The target is a response regulator receiver protein from Desulfovibrionaceae.

Target sequence: MPRFLVVDDSSSARRFLQGILTPLGECDMAASGMEAVLSVARAMEDGWRYDAIFMDIMMPEVDGLTACRKIREMEAAAGLDFCDISRIVVISCLSDSGHVLDAQFESGADVYLTKPVEVGAVQEVLRNLGLSGEQLIGMDGEEF

Starting nanobody (VHH), numbered sequentially along the chain rather than by an antibody scheme: EVQLVESGGGLVQAGGSLRLSCVASGIGANLRSVAWYRQPPGNERDWVATIVGSITVYADSVKGRFTVSRDNAKNTLYLQMNSLEPEDTATYYCWDHDRNIWGQGTLVTVSS

Co-folded model of the target and the binder:
């Protein structure tokens, strides 16, 4: 069962994503970049990882790009290779192409989503990452 | 019940060093996931560093100058602060993530 982390300082934004993700797997919440870093460090020490992290960029103090970089640093220090690291989906308001490039090149994020975040866009990202839950349903679905 | 007590704060000149301690006491006082925060005068608390088991993470503003460590035999966390600057002036708190408890804080004042 996939494990998700939703990082946003807005409780309504966290609840929106939780509604999409909870049917597919376990969903943890962080209200700040600092809490996100702690949650990831906790998971790594316990011997597991989040399959996907949904990370809002615009947060006070530790923004989402900084949090993403810290997470990648922890994974690298632990010797995790590309196959073992968490997938990070960065969420931002659309501003300009420079903002998109910063998220992809500097932060280590895997996927970029723009606000307003729609259910279909989240579902497409999950499907492309192999986290849609189709594997659980498909094993018990019509074709089996 | 677990309590956290910070100590080691004081007045120090810029460029100097201090070591803070956070002692956990009480039944079941095994710290697993802990962090250091600081609150500059008149401002909100800022994250400083986190230690979970063997994993350590630092805020950019302190990386390379501050080191967090643990002594499990004493249930004590340390924050070694080197190359202190006036902007490091704050009350420093330790926080136990699993129990959501804070220490009372220890004041660090860095003079220029």
């Amino acid at each position: 069962m996939p494990r998700f982390l939703v990082v946003d300082d807005s409780s309504s934004a966290r609840r929106f994503l939780q509604g999409i993700l909870t049917p597919l797997g376990e969903c943890d919440m962080a209200a700040s970049g600092m809490e996100a870093v702690l949650s990831v460090a906790r998971a790594m020490e316990d011997g597991w990882r989040y399959d996907a992290i949904f990370m809002d960029i615009m947060m006070p103090e530790v923004d989402g790009l900084t949090a993403c970089r810290k997470i990648r640093e922890m994974e690298a220090a632990a010797g995790l290779d590309f196959c073992d690291i968490s997938r990070i989906v960065v969420i931002s308001c659309l501003s300009d192409s420079g903002h998109v490039l910063d998220a992809q090149f500097e932060s280590g994020a895997d996927v970029y989503l723009t606000k307003p975040v729609e259910v279909g866009a989240v579902q497409e990202v999950l499907r492309n990452l192999g986290l849609s839950g189709e594997q659980l349903i498909g094993m018990d679905g019509e074709e089996f | 019940e677990v309590q956290l007590v910070e100590s080691g704060g004081g007045l120090v000149q810029a460029g100097g060093s201090l070591r803070l301690s956070c002692v956990a006491s009480g039944i079941g006082a095994n710290l697993r996931s802990v962090a250091w925060y600081r609150q500059p005068p008149g401002n909100e608390r800022d994250w400083v560093a986190t230690i979970v088991g063997s994993i350590t993470v630092y805020a950019d503003s302190v990386k390379g100058r501050f080191t967090v460590s643990r002594d499990n035999a004493k249930n004590t966390l340390y924050l070694q602060m080197n190359s202190l600057e006036p902007e490091d002036t704050a009350t420093y708190y330790c926080w136990d993530h699993d129990r959501n408890i804070w220490g009372q804080g220890t004041l660090v004042t860095v003079s220029s």

Nothing here has been tested in an assay, so every structure and every effect on binding is a model's prediction.

In the computational model, does the binder substitution Asp98Ile tighten or loosen the complex with the target? It loosens it greatly. Asp98, in CDR3 of the starting design, forms a salt bridge with the target's Arg42. Isoleucine offers neither a charge nor a hydrogen-bond acceptor to that arginine, and the mutant cannot be placed reliably on the target. Losing the charge pair is the likely cause, and the starting design remains the running best.

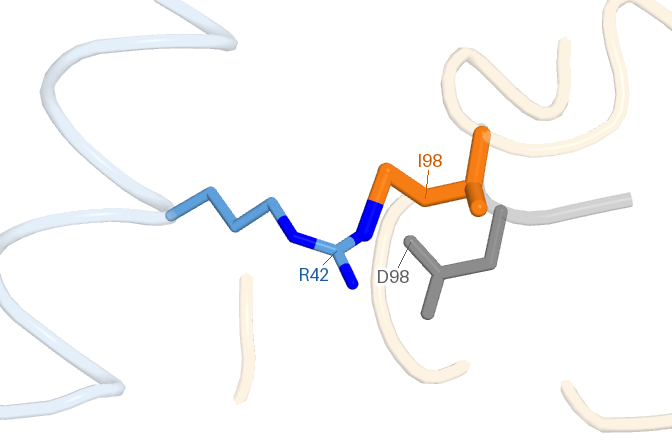
Asp98Ile and the target's Arg42, with the old side chain in gray, the new one in orange and target residues in blue. Dashes in these pictures mark polar contacts in a single prediction; the text goes by what most predictions agree on, which may be fewer bonds.

Is the His97Gln mutant predicted to be a stronger or weaker binder than the running best? Neither; it is about on par. His97, also in CDR3, rests against the target's Leu38, and glutamine does the same. The contact seems to need a side chain of roughly this reach more than it needs a ring. With nothing gained, His97 stays.

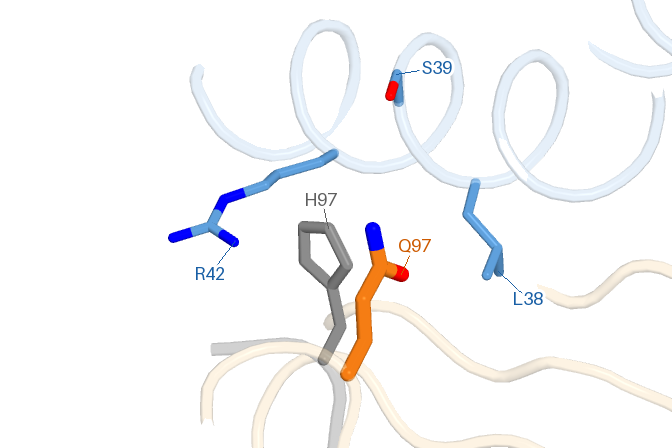
His97Gln with the target's Leu38, Ser39 and Arg42.

Is Ser33Asn a predicted improvement over the running best for binding the target? No, it's a large step backward. Ser33, in CDR1, hydrogen-bonds to the target's Arg42, whereas the mutant has no dependable binding mode. Asparagine can also accept hydrogen bonds, but its amide is bulkier and reaches farther, so the site probably depends on the size and placement of the serine hydroxyl. Ser33 is kept.

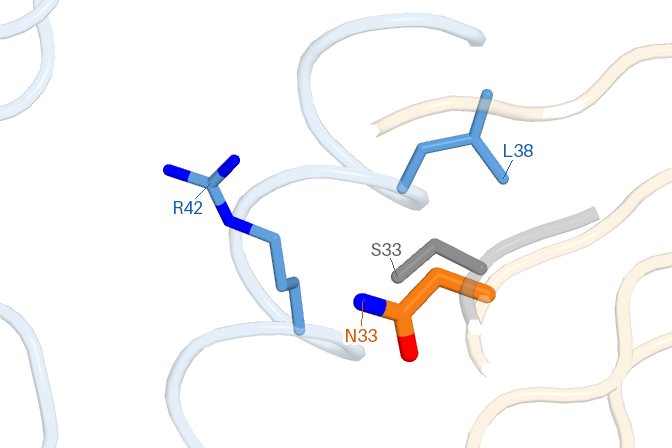
Ser33Asn with the target's Leu38 and Arg42.

Does Gly53Lys tighten or loosen the modelled complex? It loosens it. Gly53, in CDR2, only grazes the target's Glu45. A lysine might in principle pair with that acid, but the model finds no convincing arrangement for the mutant. There may be little room for a side chain, or the loop may rely on glycine's backbone freedom. The substitution is dropped.

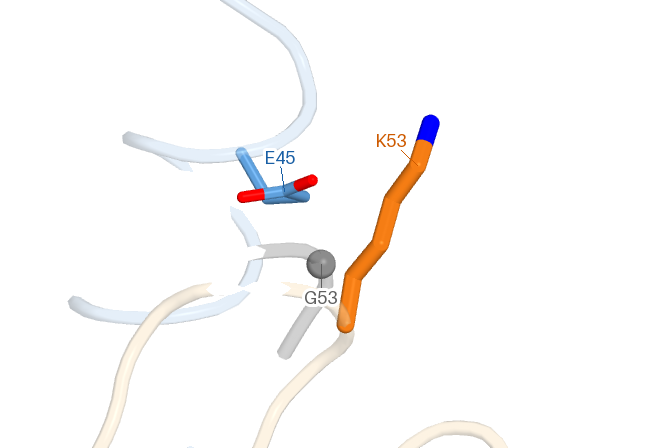
Gly53Lys beside the target's Glu45.

Is the Gly53His mutant expected to bind more strongly or more weakly than the running best? Much more weakly. Histidine puts a rigid ring where glycine just brushes the target's Glu45, and the position of the binder again becomes uncertain. Since a flexible cation and a mostly neutral ring both do poorly, charge is unlikely to be the issue. Gly53 stays.

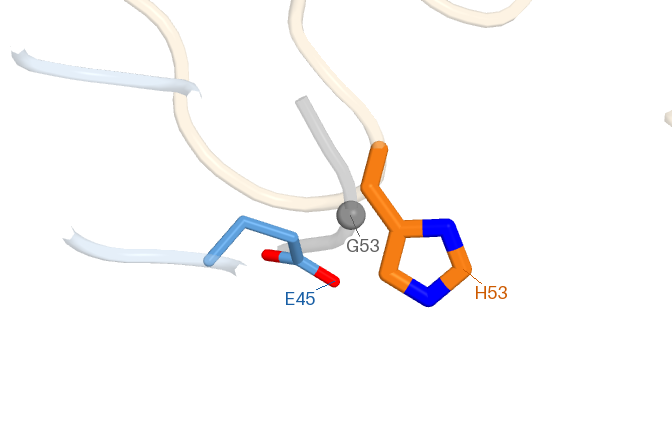
Gly53His beside the target's Glu45.

Does Asp98Gln improve on the running best in predicted binding? No, it's a step backward. Glutamine is polar, but it is longer than aspartate and lacks the negative charge behind the salt bridge to the target's Arg42. No well-defined complex emerges. The setback is smaller than with isoleucine, yet polarity alone appears insufficient, and Asp98 is retained.

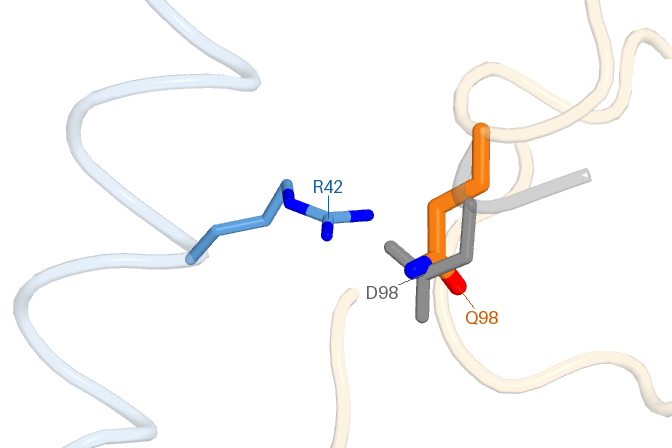
Asp98Gln near the target's Arg42.

In the model, does Val52Gln tighten or loosen the complex? It loosens it sharply. Val52, in CDR2, sits against Ala41 and Arg42 on a target helix. A short, branched hydrocarbon suits an alanine methyl group and the nonpolar stem of an arginine. Glutamine probably crowds this spot with an amide that is costly to bury, and the mutant finds no reliable fit. Val52 stays.

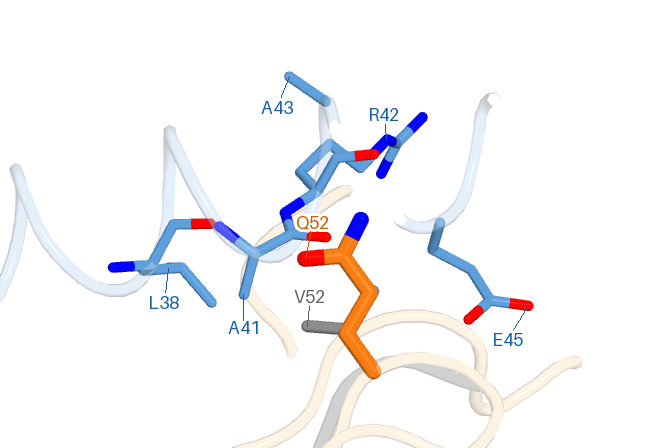
Val52Gln, laid onto the earlier design's pose, with the target's Leu38, Ala41, Arg42, Ala43 and Glu45.

Is the Gly53Ser mutant a stronger or weaker predicted binder than the running best? Far weaker. Serine adds very little bulk next to the target's Glu45, yet the model can no longer settle on how the proteins meet. Glycine's faint contact does not explain this. Taken with lysine and histidine, the result suggests that CDR2 needs a backbone shape or a close approach that only glycine allows, so Gly53 is kept.

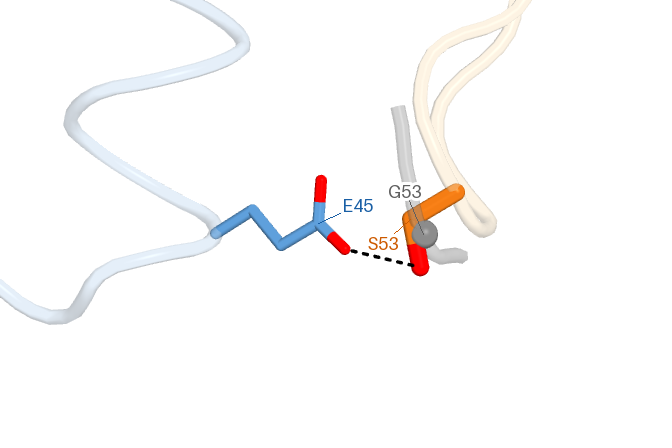
Gly53Ser beside the target's Glu45.

Is Val52Arg an improvement over the running best in the model? No, it's a major step backward. Valine's snug contact with the target's Ala41 and Arg42 gives way to an uncertain complex. Placing a positive charge near Arg42 may add to the trouble, but neutral glutamine also does very badly. The likelier shared cause is a long, polar side chain in a small nonpolar space, and valine remains.

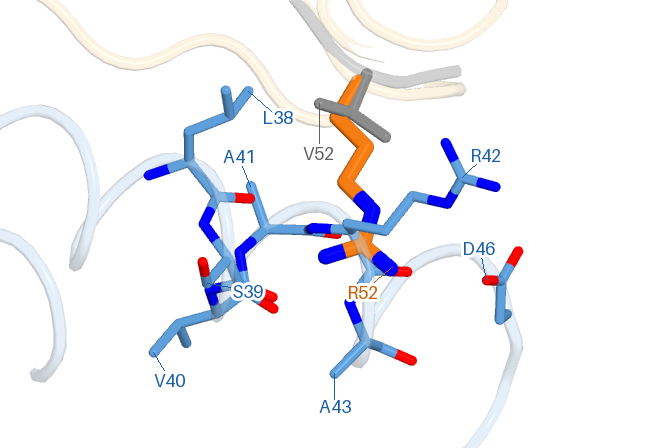
Val52Arg, laid onto the earlier design's pose, with the target's Leu38, Ser39, Val40, Ala41, Arg42, Ala43 and Asp46.

Does Thr50Val tighten or loosen the computed complex? It tightens it. Thr50, in CDR2, makes only glancing contact with the target's Leu38, while valine nestles against both Leu38 and Met34. The two side chains have nearly the same shape, with a methyl group replacing the hydroxyl. The gain therefore probably comes from matching a hydrophobic patch without adding bulk. This mutant becomes the running best, and Val50 is carried forward.

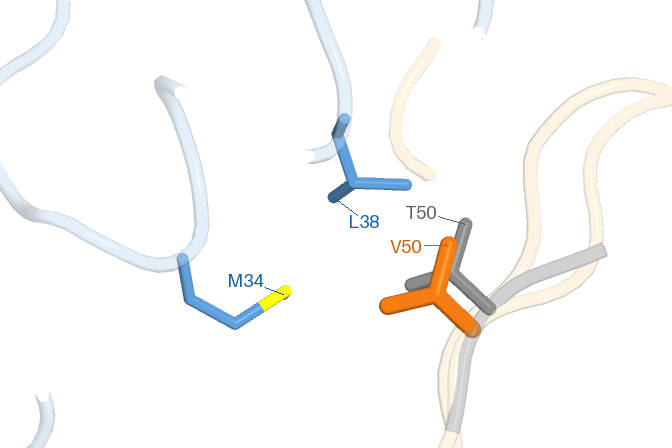
Thr50Val with the target's Met34 and Leu38.

Is the Asp98Trp mutant predicted to be a stronger or weaker binder than the running best? Weaker. Tryptophan lies against the target's Arg42, as aromatic rings often do with arginine, but the salt bridge is gone. Elsewhere, the binder's Arg32 gains a salt bridge with the target's Glu45, the binder's Trp95 loses contact with the target's Leu38, and the binder's Glu44 comes close to the like-charged Glu61 of the target. The new contacts apparently do not repay the losses, so Asp98 stays.

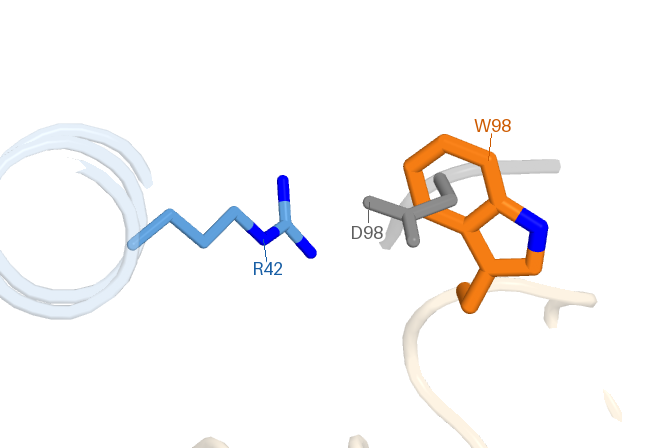
Asp98Trp with the target's Arg42.

Is Tyr58His a predicted improvement over the running best? Yes, it is an improvement. This CDR2 residue hydrogen-bonds through its backbone to the target's Lys70, both before and after the substitution. The smaller ring makes no new contact, so the contacts leave the gain unexplained. The mutant, carrying Val50 and His58, becomes the running best.

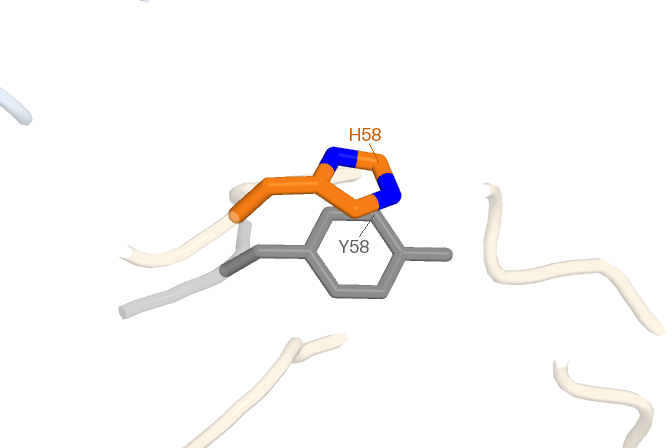
Tyr58His, with no target residue close enough to be drawn.

In the computational model, does Asn100Asp tighten or loosen the complex? Neither; the modelled binding is essentially unchanged. Position 100, in CDR3, has no persistent contact with the target as either asparagine or aspartate. The added negative charge seems to find no partner, and the running best keeps Asn100.

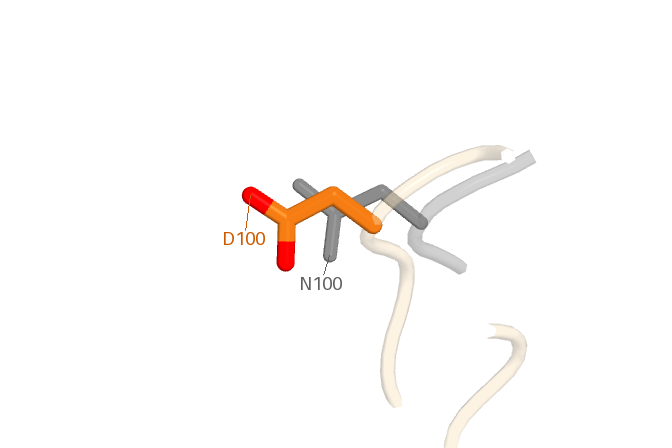
Asn100Asp, with no target residue near enough to be shown.

Is the Ile55Arg mutant expected to be a stronger or weaker binder than the running best? Weaker. Ile55, in CDR2, fits against the target's Ala41, Met44, Glu45 and Met74, a largely nonpolar surface. Arginine still touches Met44 and forms a salt bridge with Glu45, but it gives up Ala41 and Met74. The binder's Ser33 also loses its hydrogen bond to the target's Arg42. The new charge pair seems worth less than the contacts it displaces, and Ile55 is retained.

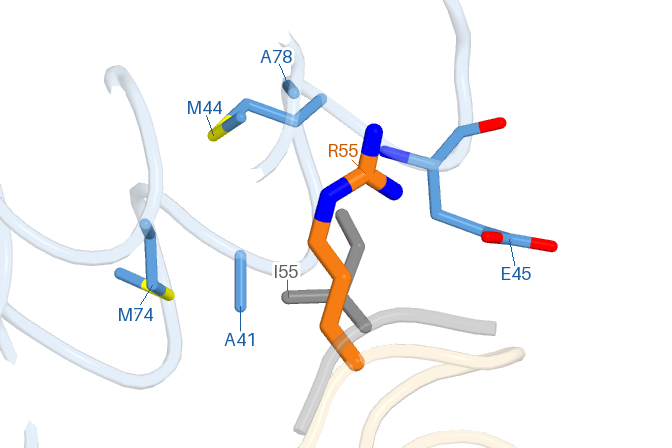
Ile55Arg with the target's Ala41, Met44, Glu45, Met74 and Ala78.

Does Asp98Tyr improve on the running best in predicted binding? No, it's a large step backward. Tyrosine removes the charge that pairs with the target's Arg42 and, unlike tryptophan, yields no credible bound structure. Aliphatic, amide and aromatic replacements have all done worse than aspartate, which points to the salt bridge as the feature that matters. Asp98 stays.

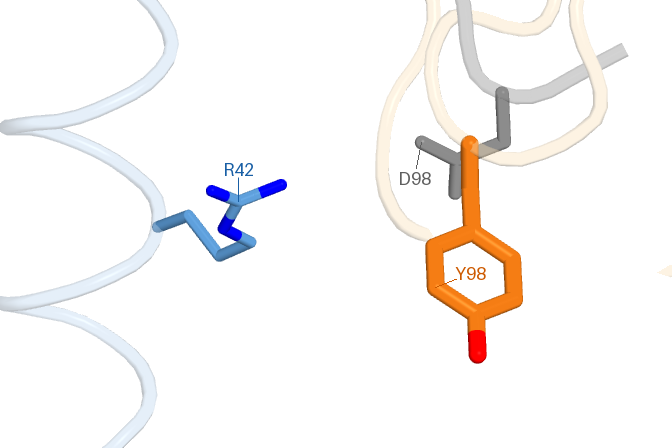
Asp98Tyr near the target's Arg42.

Does Trp95Phe tighten or loosen the modelled complex? It tightens it. Trp95, in CDR3, leans on the target's Leu38, whereas the smaller phenylalanine has no lasting contact with the target. Meanwhile, a like-charge encounter between the binder's Arg32 and the target's Arg42 disappears. The smaller ring may let nearby side chains settle with less repulsion, although that link is only an inference. Phe95 joins Val50 and His58 in the new running best.

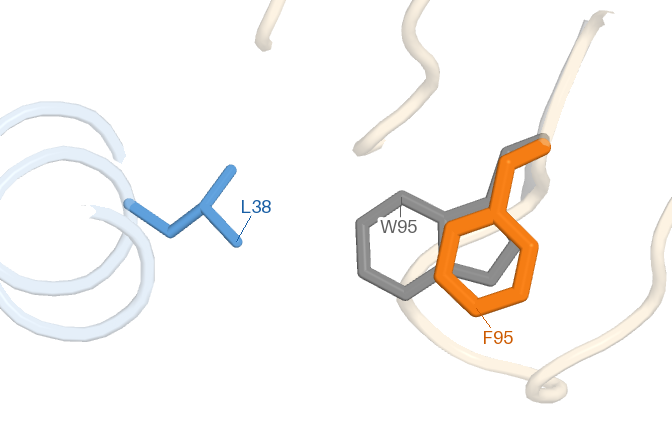
Trp95Phe with the target's Leu38.

Is the His58Tyr mutant, which restores the original residue, a stronger or weaker predicted binder than the running best? Neither; it is about on par. The backbone hydrogen bond to the target's Lys70 persists with either ring. Histidine's earlier advantage does not show up now that Phe95 is present, so it may depend on context or be less firm than it first seemed. His58 is kept.

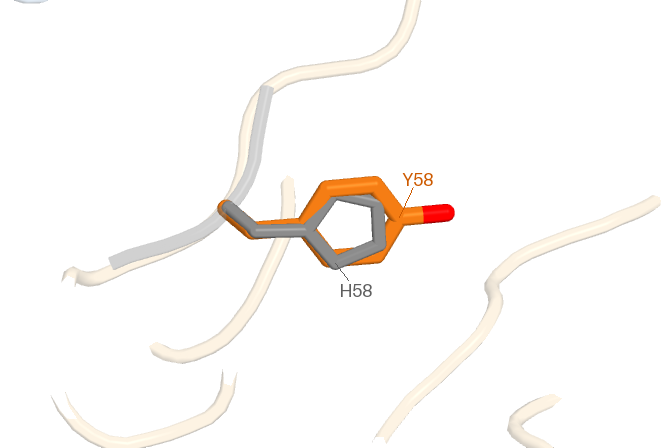
His58Tyr, with no target residue close enough to be drawn.

The best design overall carries Thr50Val, Tyr58His and Trp95Phe. It is predicted to bind far better than the starting nanobody, and its interface is modelled with confidence.

Final sequence: EVQLVESGGGLVQAGGSLRLSCVASGIGANLRSVAWYRQPPGNERDWVAVIVGSITVHADSVKGRFTVSRDNAKNTLYLQMNSLEPEDTATYYCFDHDRNIWGQGTLVTVSS

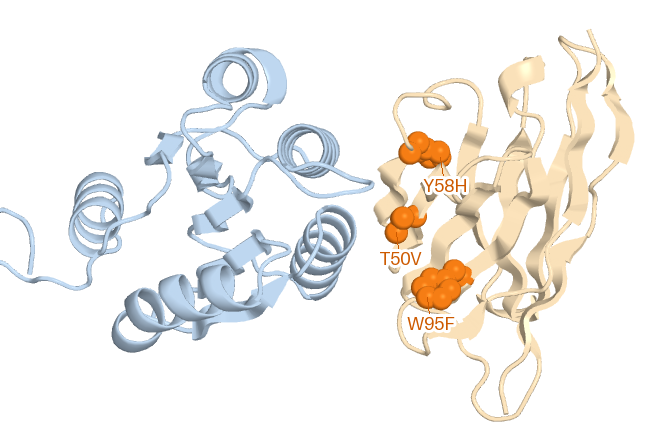
The whole final complex, with the target in pale blue, the binder in pale orange and the side chains that differ from the start as orange spheres.

Against this target, the predictions favor a binder that covers a nonpolar, mainly helical surface with compact hydrophobic side chains, mostly from CDR2. In the final model, the binder's Val50 meets the target's Met34, Val52 meets Ala41 and Arg42, and Ile55 lies across Ala41, Met44, Glu45 and Met74. The binder's Val57 and framework Trp47, neither of them varied here, extend the cover to the target's Val37, Val62 and Lys70. Either histidine or glutamine at binder position 97 serves against the target's Leu38.

The predictions also favor precise partners for the target's Arg42: a negative charge at binder position 98 and a small hydroxyl at position 33. Other polar contacts, whose importance is untested, join the binder's Arg32 to the target's Asp46, Ser54 to Glu45, Asp60 to Arg69 and Lys70, and Lys63 to Glu73. Binder position 58 contributes through its backbone and accepts histidine or tyrosine, while position 95 does better with phenylalanine than with tryptophan, despite the lost contact.

In the binder, the model disfavors neutral replacements for Asp98, a larger amide in place of Ser33, long polar side chains at position 52, and trading the nonpolar contacts of Ile55 for a salt bridge. It also disfavors every side chain tried in place of Gly53, a residue that hardly touches the target but appears essential to the fit.